# Varying an antibody Fv against a DUF3783 protein

The target is a DUF3783 domain-containing protein from Caldisericum exile, possibly a single domain of it.

Target sequence: MAKKFLLLGNFTNEEIVKIMQKVKEVINIEDVIFATLTETVKEWKVKDWLKELEEEDAYFKKQKSNK

Starting Fv, numbered sequentially along each chain: VH: EVQLVESGGGLVQPGGSLRLSCAASGYTLSDIFAHWVRQAPGKGLEWVGMIDLDDGFKRFNPNFKDRFTISADTSKNTAYLQMNSLRAEDTAVYYCATLDGDIPFFAYWGQGTLVTVSS VL: DIQMTQSPSSLSASVGDRVTITCKSSQSVFSFRTMKYSLAWYQQKPGKAPKLLIYWGDELQSGVPSRFSGSGSGTDFTLTISSLQPEDFATYYCQQRISISPTFGQGTKVEIK

Backbone model:
């Protein structure tokens, strides 16, 4: 159950939306965690950032399914 | 509908401990996320932390590191906030709150329970 | 940590006035997970718990009067009360929750003039 990560830096919101639309044409977007480079994560080790992204993804998917 | 009732507040001396309870009722009780939010007298809202009552997943505001812990008893649909080494600045009304479905904001709040830390 | 700064800290207004409160986040709160701004507004009256008014930046919570509206983008958000009513004198808080840990603005007190 390996998650795919798409990590995006310095794109505008409009560019990110277009990128996500194109990715959806190629792969199942439900298997992909999209994240943007922010000032908050800029100094993190990549391994710590990816772990946090996995925990967030799991949390929000569980919240959605509890509907 | 979801109802939340806090209890366990009171007067405590600095350095003391207190355990707050948040009892949840309504449909889909086993799937709720319990959040604790506090408000010092005359001040704004400050998030303390959360727990998933189903699997025990939790997060804390780092400002409270090590002094507070959150736990749950799923069989009683109750979350707990254990507060240790209490200080005067912990004086506040403590609310529990939860979400409505997939909307990640606090749609349901309890009435709050007052904690006063004073010598 | 994402800081939320509200303006003004307090204001005085009369019944019928249009009231505008702003909230600024220290970084974007746009969620690509939902394609919405992860921003909410709460109303709180003395001695009462907060009440959710607006979520996703501009969506009205069930049971909230239509005179309340939310707007904004990027880092700048606004709560508007189009015609202030006596029951609207309260303190208002914005909140971000782009991730698991939310933060609140410091509050804006709306008082009767």
């Amino acid at each position: 159950m390996a998650k795919k990560f798409l990590l995006l830096g310095n794109f505008t919101n409009e560019e990110i939306v277009k990128i996500m639309q194109k990715v959806k044409e190629v792969i199942n977007i439900e298997d992909v965690i999209f994240a943007t480079l922010t000032e908050t994560v800029k100094e993190w080790k990549v391994k710590d950032w990816l772990k946090e992204l996995e925990e967030e993804d799991a949390y929000f998917k569980k919240q959605k399914s509890n509907k | 509908e979801v109802q939340l009732v806090e209890s366990g507040g009171g007067l405590v001396q600095p350095g003391g401990s207190l355990r707050l309870s948040c009892a949840a009722s309504g449909y889909t009780l086993s799937d709720i996320f319990a959040h604790w939010v506090r408000q010092a007298p005359g001040k704004g809202l400050e998030w303390v932390g959360m727990i998933d009552l189903d699997d025990g997943f939790k997060r804390f505001n780092p400002n409270f590191k090590d002094r507070f812990t959150i736990s749950a008893d799923t069989s009683k649909n109750t979350a707990y906030l254990q507060m240790n080494s209490l200080r005067a600045e912990d004086t506040a009304v403590y609310y529990c709150a939860t979400l409505d479905g997939d909307i990640p904001f606090f749609a349901y709040w309890g009435q709050g329970t007052l904690v006063t830390v004073s010598s | 940590d994402i800081q939320m700064t509200q303006s003004p800290s307090s204001l005085s207004a009369s019944v019928g006035d249009r009231v505008t409160i702003t909230c600024k986040s220290s970084q974007s709160v746009f969620s690509f997970r939902t394609m919405k701004y992860s921003l909410a507004w709460y109303q709180q009256k003395p001695g009462k718990a907060p009440k959710l008014l607006i979520y996703w930046g501009d969506e009205l919570q069930s049971g909230v009067p239509s005179r309340f509206s939310g707007s904004g983008s990027g880092t700048d958000f606004t709560l508007t009360i189009s015609s202030l009513q006596p029951e609207d004198f309260a303190t208002y808080y914005c909140q971000q929750r782009i991730s698991i840990s939310p933060t609140f603005g410091q509050g804006t007190k709306v008082e009767i003039k």

All structures and outcomes here are a structural model's predictions, plausible but untested by experiment.

## 1. VH Arg59Tyr + VH Leu99Tyr

Relative to the starting design, Arg59Tyr + Leu99Tyr made a far poorer predicted binder. In CDR-H2, Arg59 had formed salt bridges with target Glu52 and Glu55, while Leu99 in CDR-H3 lay against target Gln63. The variant could not be placed reliably on the target. Lost charge pairing or crowding by the new rings could have been responsible.

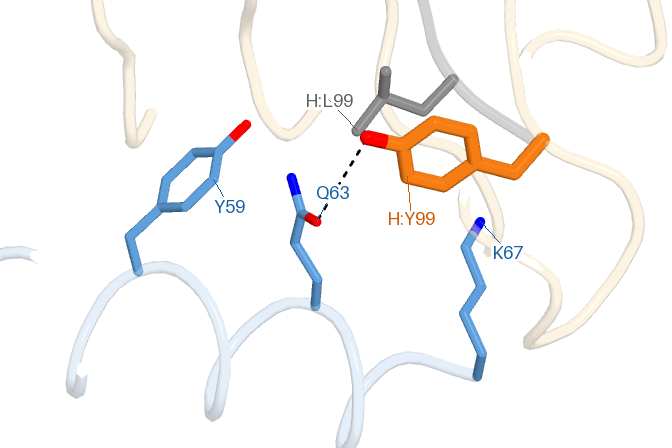
VH Leu99Tyr near target Tyr59, Gln63 and Lys67, with the old side chain gray, the new one orange and the target's residues blue. The close-ups each come from a single predicted structure, whose polar contacts are dashed; only those that persist from model to model count as bonds in the text.

## 2. VL Phe30Ser + VL Ser99Val

With Phe30Ser + Ser99Val, predicted binding got worse. Phe30 in CDR-L1 had only grazed target Asn13, and Ser99 in CDR-L3 had hydrogen-bonded to target Glu56. Valine cannot make that side-chain bond, but with no dependable pose the cause remained open.

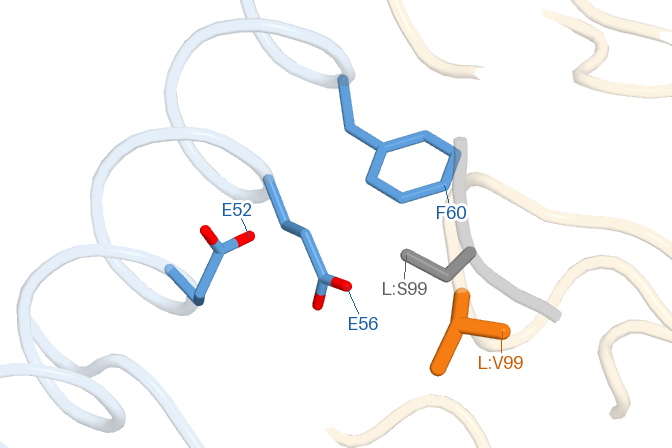
VL Ser99Val near target Glu52, Glu56 and Phe60.

## 3. VL Phe32Lys + VL Ser99Ala

The computed effect of Phe32Lys + Ser99Ala was strongly detrimental. Phe32 in CDR-L1 had rested on target Ile16, Met20 and Thr36, a largely nonpolar patch where burying a charge would probably be costly. Alanine also removed the hydroxyl that reached target Glu56. No convincing complex emerged.

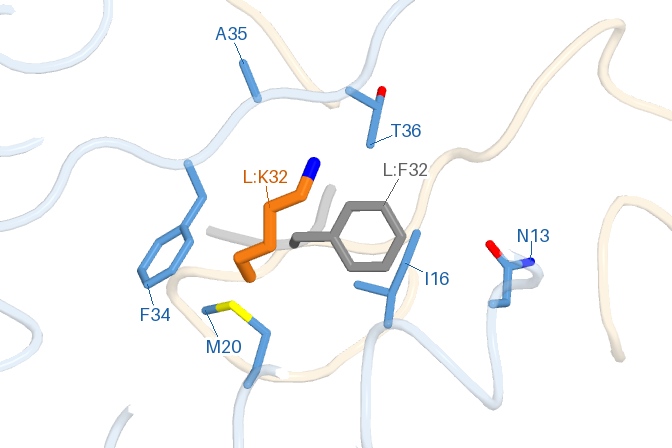
VL Phe32Lys near target Ile16, Met20 and Thr36.

## 4. VL Gln27Ala + VL Ile100Lys

Gln27Ala + Ile100Lys brought a large predicted affinity loss. Gln27 in CDR-L1 had merely brushed target Thr38 and Thr40, whereas Ile100 in CDR-L3 sat against target Glu56 and Tyr59. The binding position became uncertain, perhaps because lysine replaced useful hydrophobic packing with a charge.

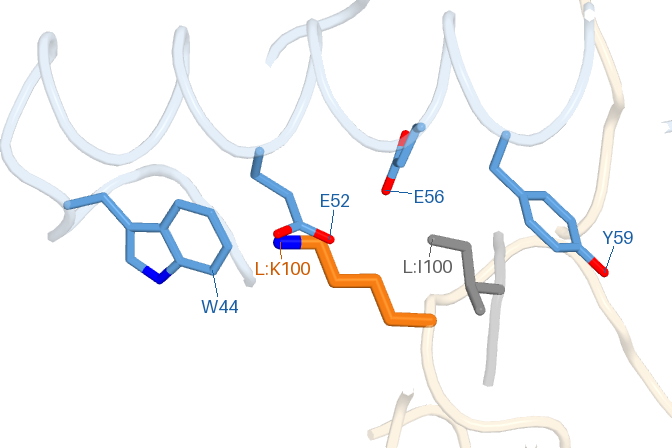
VL Ile100Lys, overlaid on the earlier design's pose, near target Glu52, Glu56 and Tyr59.

## 5. VH Asp52Trp + VL Arg33Tyr

Asp52Trp + Arg33Tyr made the Fv a much poorer binder in the model. Asp52 in CDR-H2 had paired with target Lys62, and Arg33 in CDR-L1 had lain against target Phe60. Both charges gave way to aromatic rings, and the pose became unreliable. Losing the salt bridge may have contributed.

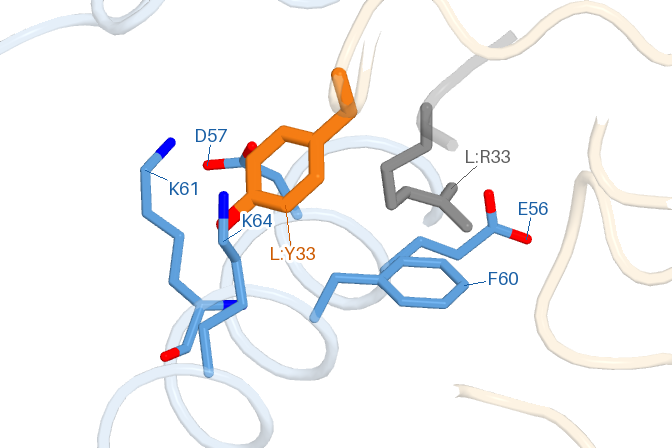
VL Arg33Tyr near target Asp57 and Phe60.

## 6. VL Arg33Trp + VL Ser99Tyr

When it came to Arg33Trp + Ser99Tyr, predicted binding got far worse. Large rings replaced the arginine on target Phe60 and the serine bonded to target Glu56, leaving no trustworthy pose. Rigid aromatics may fit poorly here, though neither was tested alone. The starting Fv remained the working design.

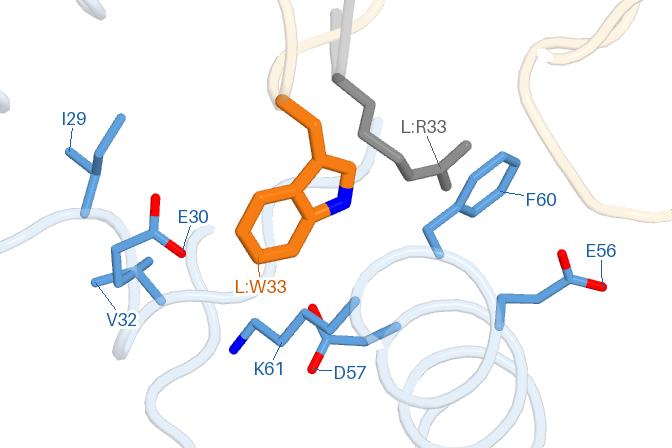
VL Arg33Trp near target Glu56, Asp57 and Phe60.

## 7. VH Leu99Val + VL Thr34Asp

The predicted effect of Leu99Val + Thr34Asp was favorable. The smaller valine kept leucine's contact with target Gln63. In CDR-L1, Thr34 had lacked a steady partner, but aspartate formed a salt bridge with target Lys64. That pairing plausibly outweighed the hydrogen bond lost between VL Ser99 and target Glu56. Both substitutions entered the working design.

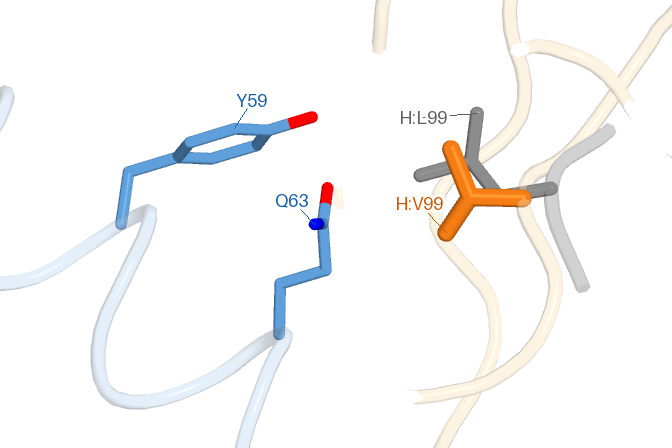
VH Leu99Val near target Tyr59 and Gln63.

## 8. VH Leu29Ser + VL Phe32Leu

Leu29Ser + Phe32Leu offered a predicted affinity gain. Position 29 in CDR-H1 made no consistent target contact before or after. Leu32 kept the ring's contacts with target Ile16 and Met20, and exchanged target Asn13 and Thr36 for Phe34. A flexible aliphatic side chain may fit this nonpolar patch better. Both were carried forward.

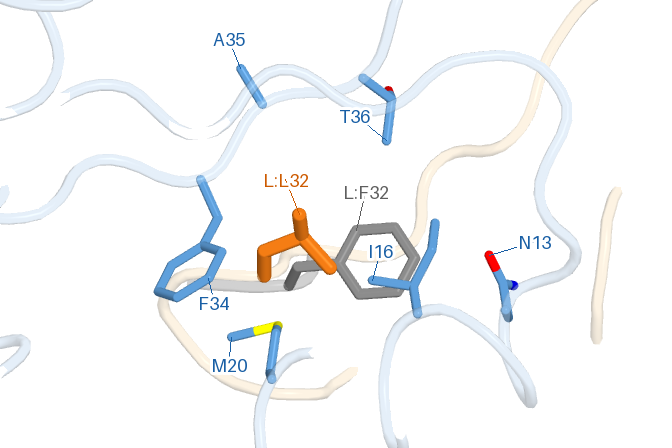
VL Phe32Leu near target Ile16, Met20, Phe34 and Thr36.

## 9. VL Leu32Phe + VL Ile100Asn

Relative to the working design, Leu32Phe + Ile100Asn gave a far poorer predicted binder. Leu32 had covered target Ile16, Met20 and Phe34, and Ile100 had touched target Glu56, Tyr59 and Phe60. The variant had no credible pose. Earlier designs had docked with Phe32, so the polar asparagine was the likelier cause, echoing the lysine in variant 4.

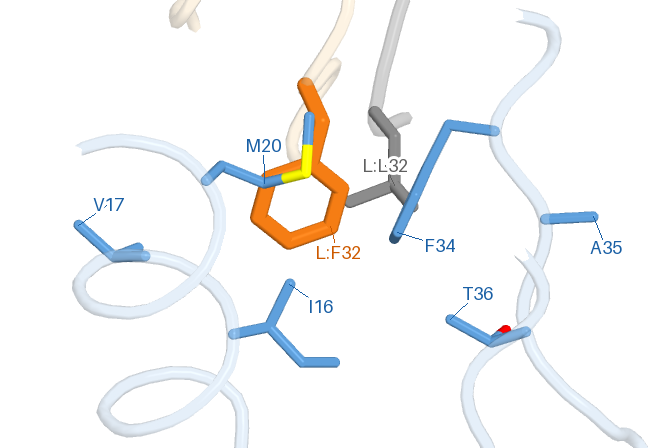
VL Leu32Phe near target Ile16, Met20 and Phe34.

## 10. VH Asp31Ala + VL Ser99Thr

With Asp31Ala + Ser99Thr, predicted binding stayed about where it was. Asp31 in CDR-H1 had leaned on target Asn66, and alanine hydrogen-bonded to it through the backbone, which needs no particular side chain. Threonine, like serine, only skimmed target Glu56 and Phe60. VH Gly101 gained a backbone bond to target Gln63. Neither substitution was kept.

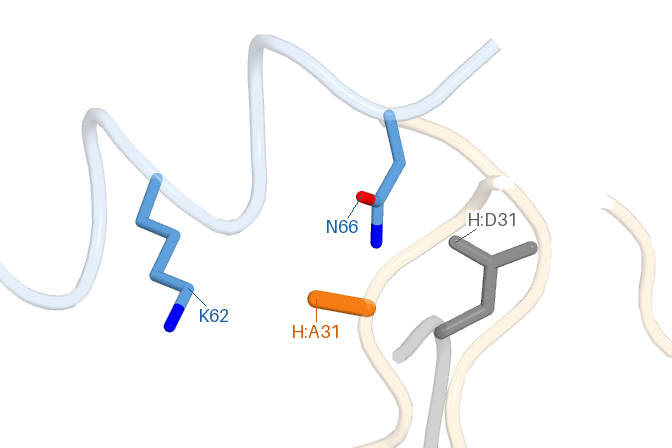
VH Asp31Ala near target Lys62 and Asn66.

## 11. VH Asp55Tyr + VH Gly101Ile

The modelled effect of Asp55Tyr + Gly101Ile was severely detrimental. In CDR-H2, tyrosine reduced a salt bridge with target Lys62 to simple packing. In CDR-H3, glycine had grazed target Gln63, and isoleucine added only a slight touch on target Lys64, while VH Asp102 stopped packing on that lysine. Lost charge pairing and a stiffer loop were both plausible causes.

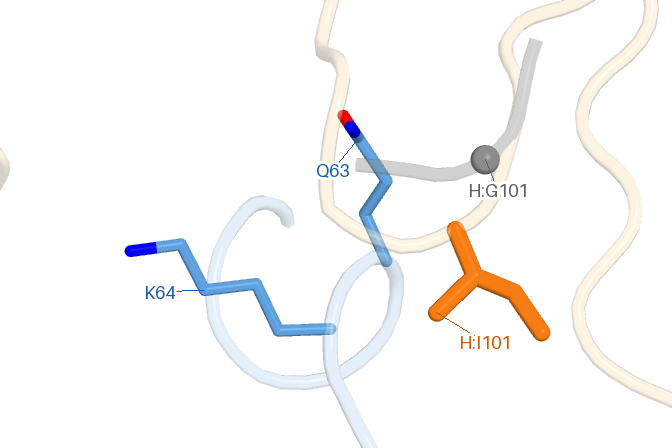
VH Gly101Ile near target Gln63 and Lys64.

## 12. VH Phe57His + VL Phe30Asn

Phe57His + Phe30Asn led to a predicted affinity loss. Phe57 in CDR-H2 had covered target Glu55 and Tyr59, but histidine held no steady contact. Asn30 only brushed target Asn13, where phenylalanine had by now been packing. Both positions seemed to miss their nonpolar surface, despite VH Pro104 reaching target Phe60 and VL Ser99 regaining its bond to target Glu56.

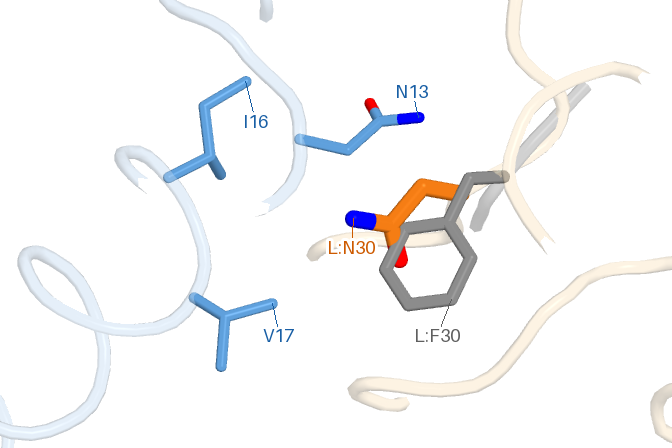
VL Phe30Asn near target Asn13, Ile16 and Val17.

## 13. VL Met35Leu + VL Arg97Tyr

Met35Leu + Arg97Tyr made the working design a better predicted binder. In CDR-L1, Leu35 kept target Met20 but gave up target Val17. Arg97 in CDR-L3 had both packed against and hydrogen-bonded to target Tyr59. Tyrosine kept a bond there, added one to target Gln63, and packed against target Phe60 and Gln63. A ring with a hydroxyl probably suited this mixed aromatic and polar surface. Both substitutions were retained.

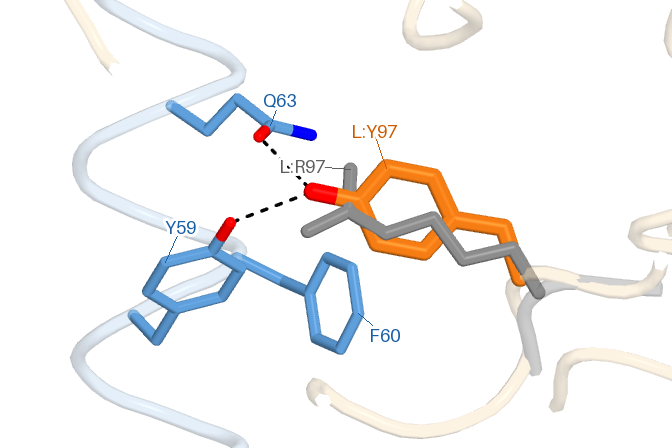
VL Arg97Tyr near target Tyr59, Phe60 and Gln63.

## 14. VH Phe57Ile + VH Gly101Val

For Phe57Ile + Gly101Val, computed binding got worse. Isoleucine, like histidine, lost hold of target Tyr59, suggesting that hydrophobicity alone was insufficient. Valine, like glycine, only skimmed the target around Gln63 to Asn66. Elsewhere, VH Asp31 lost its salt bridge to target Lys62 and its backbone bond to target Asn66.

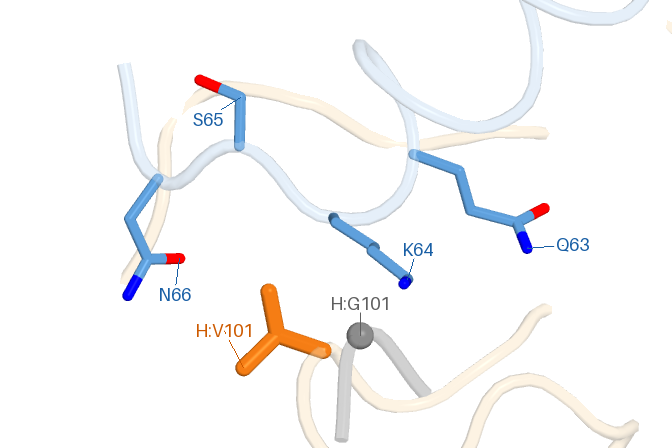
VH Gly101Val near target Gln63, Lys64, Ser65 and Asn66.

## 15. VH Thr28Ile + VL Leu32Tyr

The predicted effect of Thr28Ile + Leu32Tyr was detrimental. In CDR-H1, isoleucine lost threonine's faint contact with target Lys67. Tyr32 kept target Ile16 and Met20, reached target Thr36 and hydrogen-bonded to target Asn13, but left target Phe34 and Ala35. It sat much as phenylalanine had, hinting again that leucine fitted better than a ring.

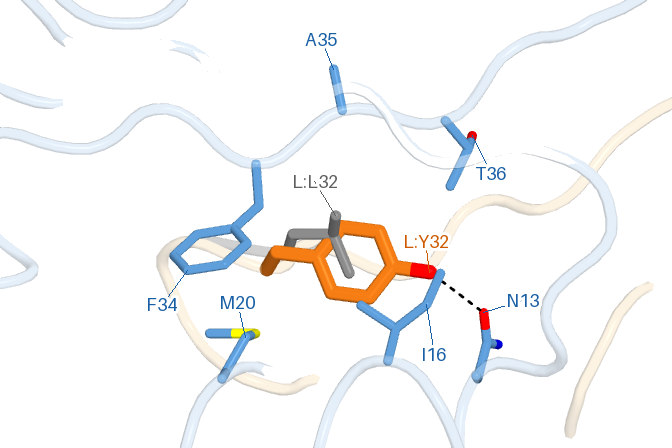
VL Leu32Tyr near target Asn13, Ile16, Met20, Phe34 and Thr36.

## 16. VL Leu32Ile + VL Ser99Ala

Leu32Ile + Ser99Ala came with a predicted affinity loss. Isoleucine kept all of leucine's partners and added target Leu8 and Thr36, while alanine, like serine, grazed target Glu56 and Phe60. These local contacts did not explain the result. Farther away, some packing formed and some vanished, including VL Gln27 on target Thr38 and VH Ser29 on target Lys67.

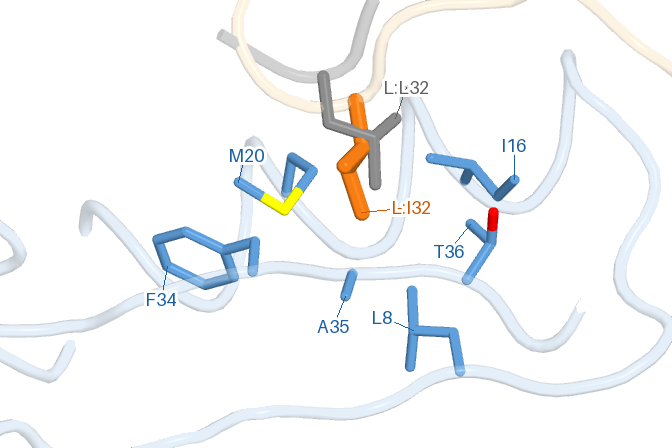
VL Leu32Ile near target Leu8, Ile16, Met20, Phe34 and Thr36.

## 17. VL Phe30Leu + VL Ser99Arg

Relative to the working design, Phe30Leu + Ser99Arg produced a better predicted binder. Leu30 stayed on target Asn13 but released target Val17. Arg99 turned serine's glancing contact with target Glu56 into a salt bridge, which plausibly drove the gain, as no other residue tried there was charged. VL Ser28 replaced VL Tyr37 in hydrogen-bonding to target Asn13, and VH Asp102 lost a salt bridge with target Lys67. Both substitutions were kept.

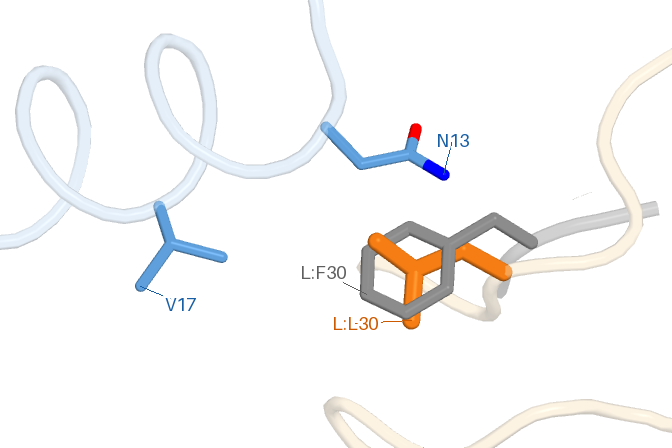
VL Phe30Leu near target Asn13 and Val17.

## The resulting design

Variant 17 was the best overall, with a confidently modelled interface and far better predicted binding than the start. It carried VH Leu29Ser + Leu99Val and VL Phe30Leu + Phe32Leu + Thr34Asp + Met35Leu + Arg97Tyr + Ser99Arg.

Final sequence: VH: EVQLVESGGGLVQPGGSLRLSCAASGYTSSDIFAHWVRQAPGKGLEWVGMIDLDDGFKRFNPNFKDRFTISADTSKNTAYLQMNSLRAEDTAVYYCATVDGDIPFFAYWGQGTLVTVSS VL: DIQMTQSPSSLSASVGDRVTITCKSSQSVLSLRDLKYSLAWYQQKPGKAPKLLIYWGDELQSGVPSRFSGSGSGTDFTLTISSLQPEDFATYYCQQYIRISPTFGQGTKVEIK

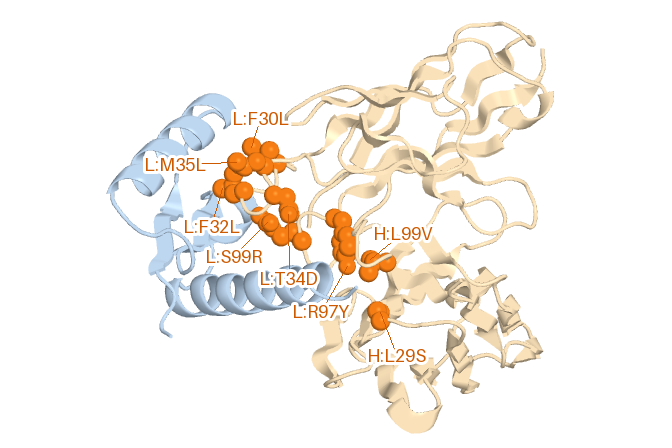
The whole final complex, with the target pale blue, the binder pale orange and side chains that differ from the start as orange spheres.

## What the predictions favor

Substitutions always came in pairs, so each single-position preference is an inference.

The predictions favored complementary charges along the target's C-terminal helix. VH Asp52, Asp54 and Asp55, joined by Asp31, surrounded target Lys62, and VL Asp34 met target Lys64. Arginines answered the acidic residues: VH Arg59 at target Glu52 and Glu55, VL Arg99 at target Glu56, and VL Arg33 at target Asp57.

Around target Tyr59, Phe60 and Gln63, the model favored aromatic and nonpolar packing from VH Phe33, Met50, Phe57 and a compact Val99, together with VL Ile100 and the hydrogen-bonding Tyr97. Leucines at VL 32 and 35 suited the patch around target Met20, with Leu32 also reaching target Ile16 and Phe34. VL Leu30 covered target Asn13.

The predictions argued against replacing the charged residues at VH 52, 55 and 59 or VL 33 with aromatics. They also disfavored polar or charged side chains at VL 30, 32 and 100, histidine or isoleucine at VH 57, tyrosine at position 99 of either chain, and branched residues in place of VH Gly101.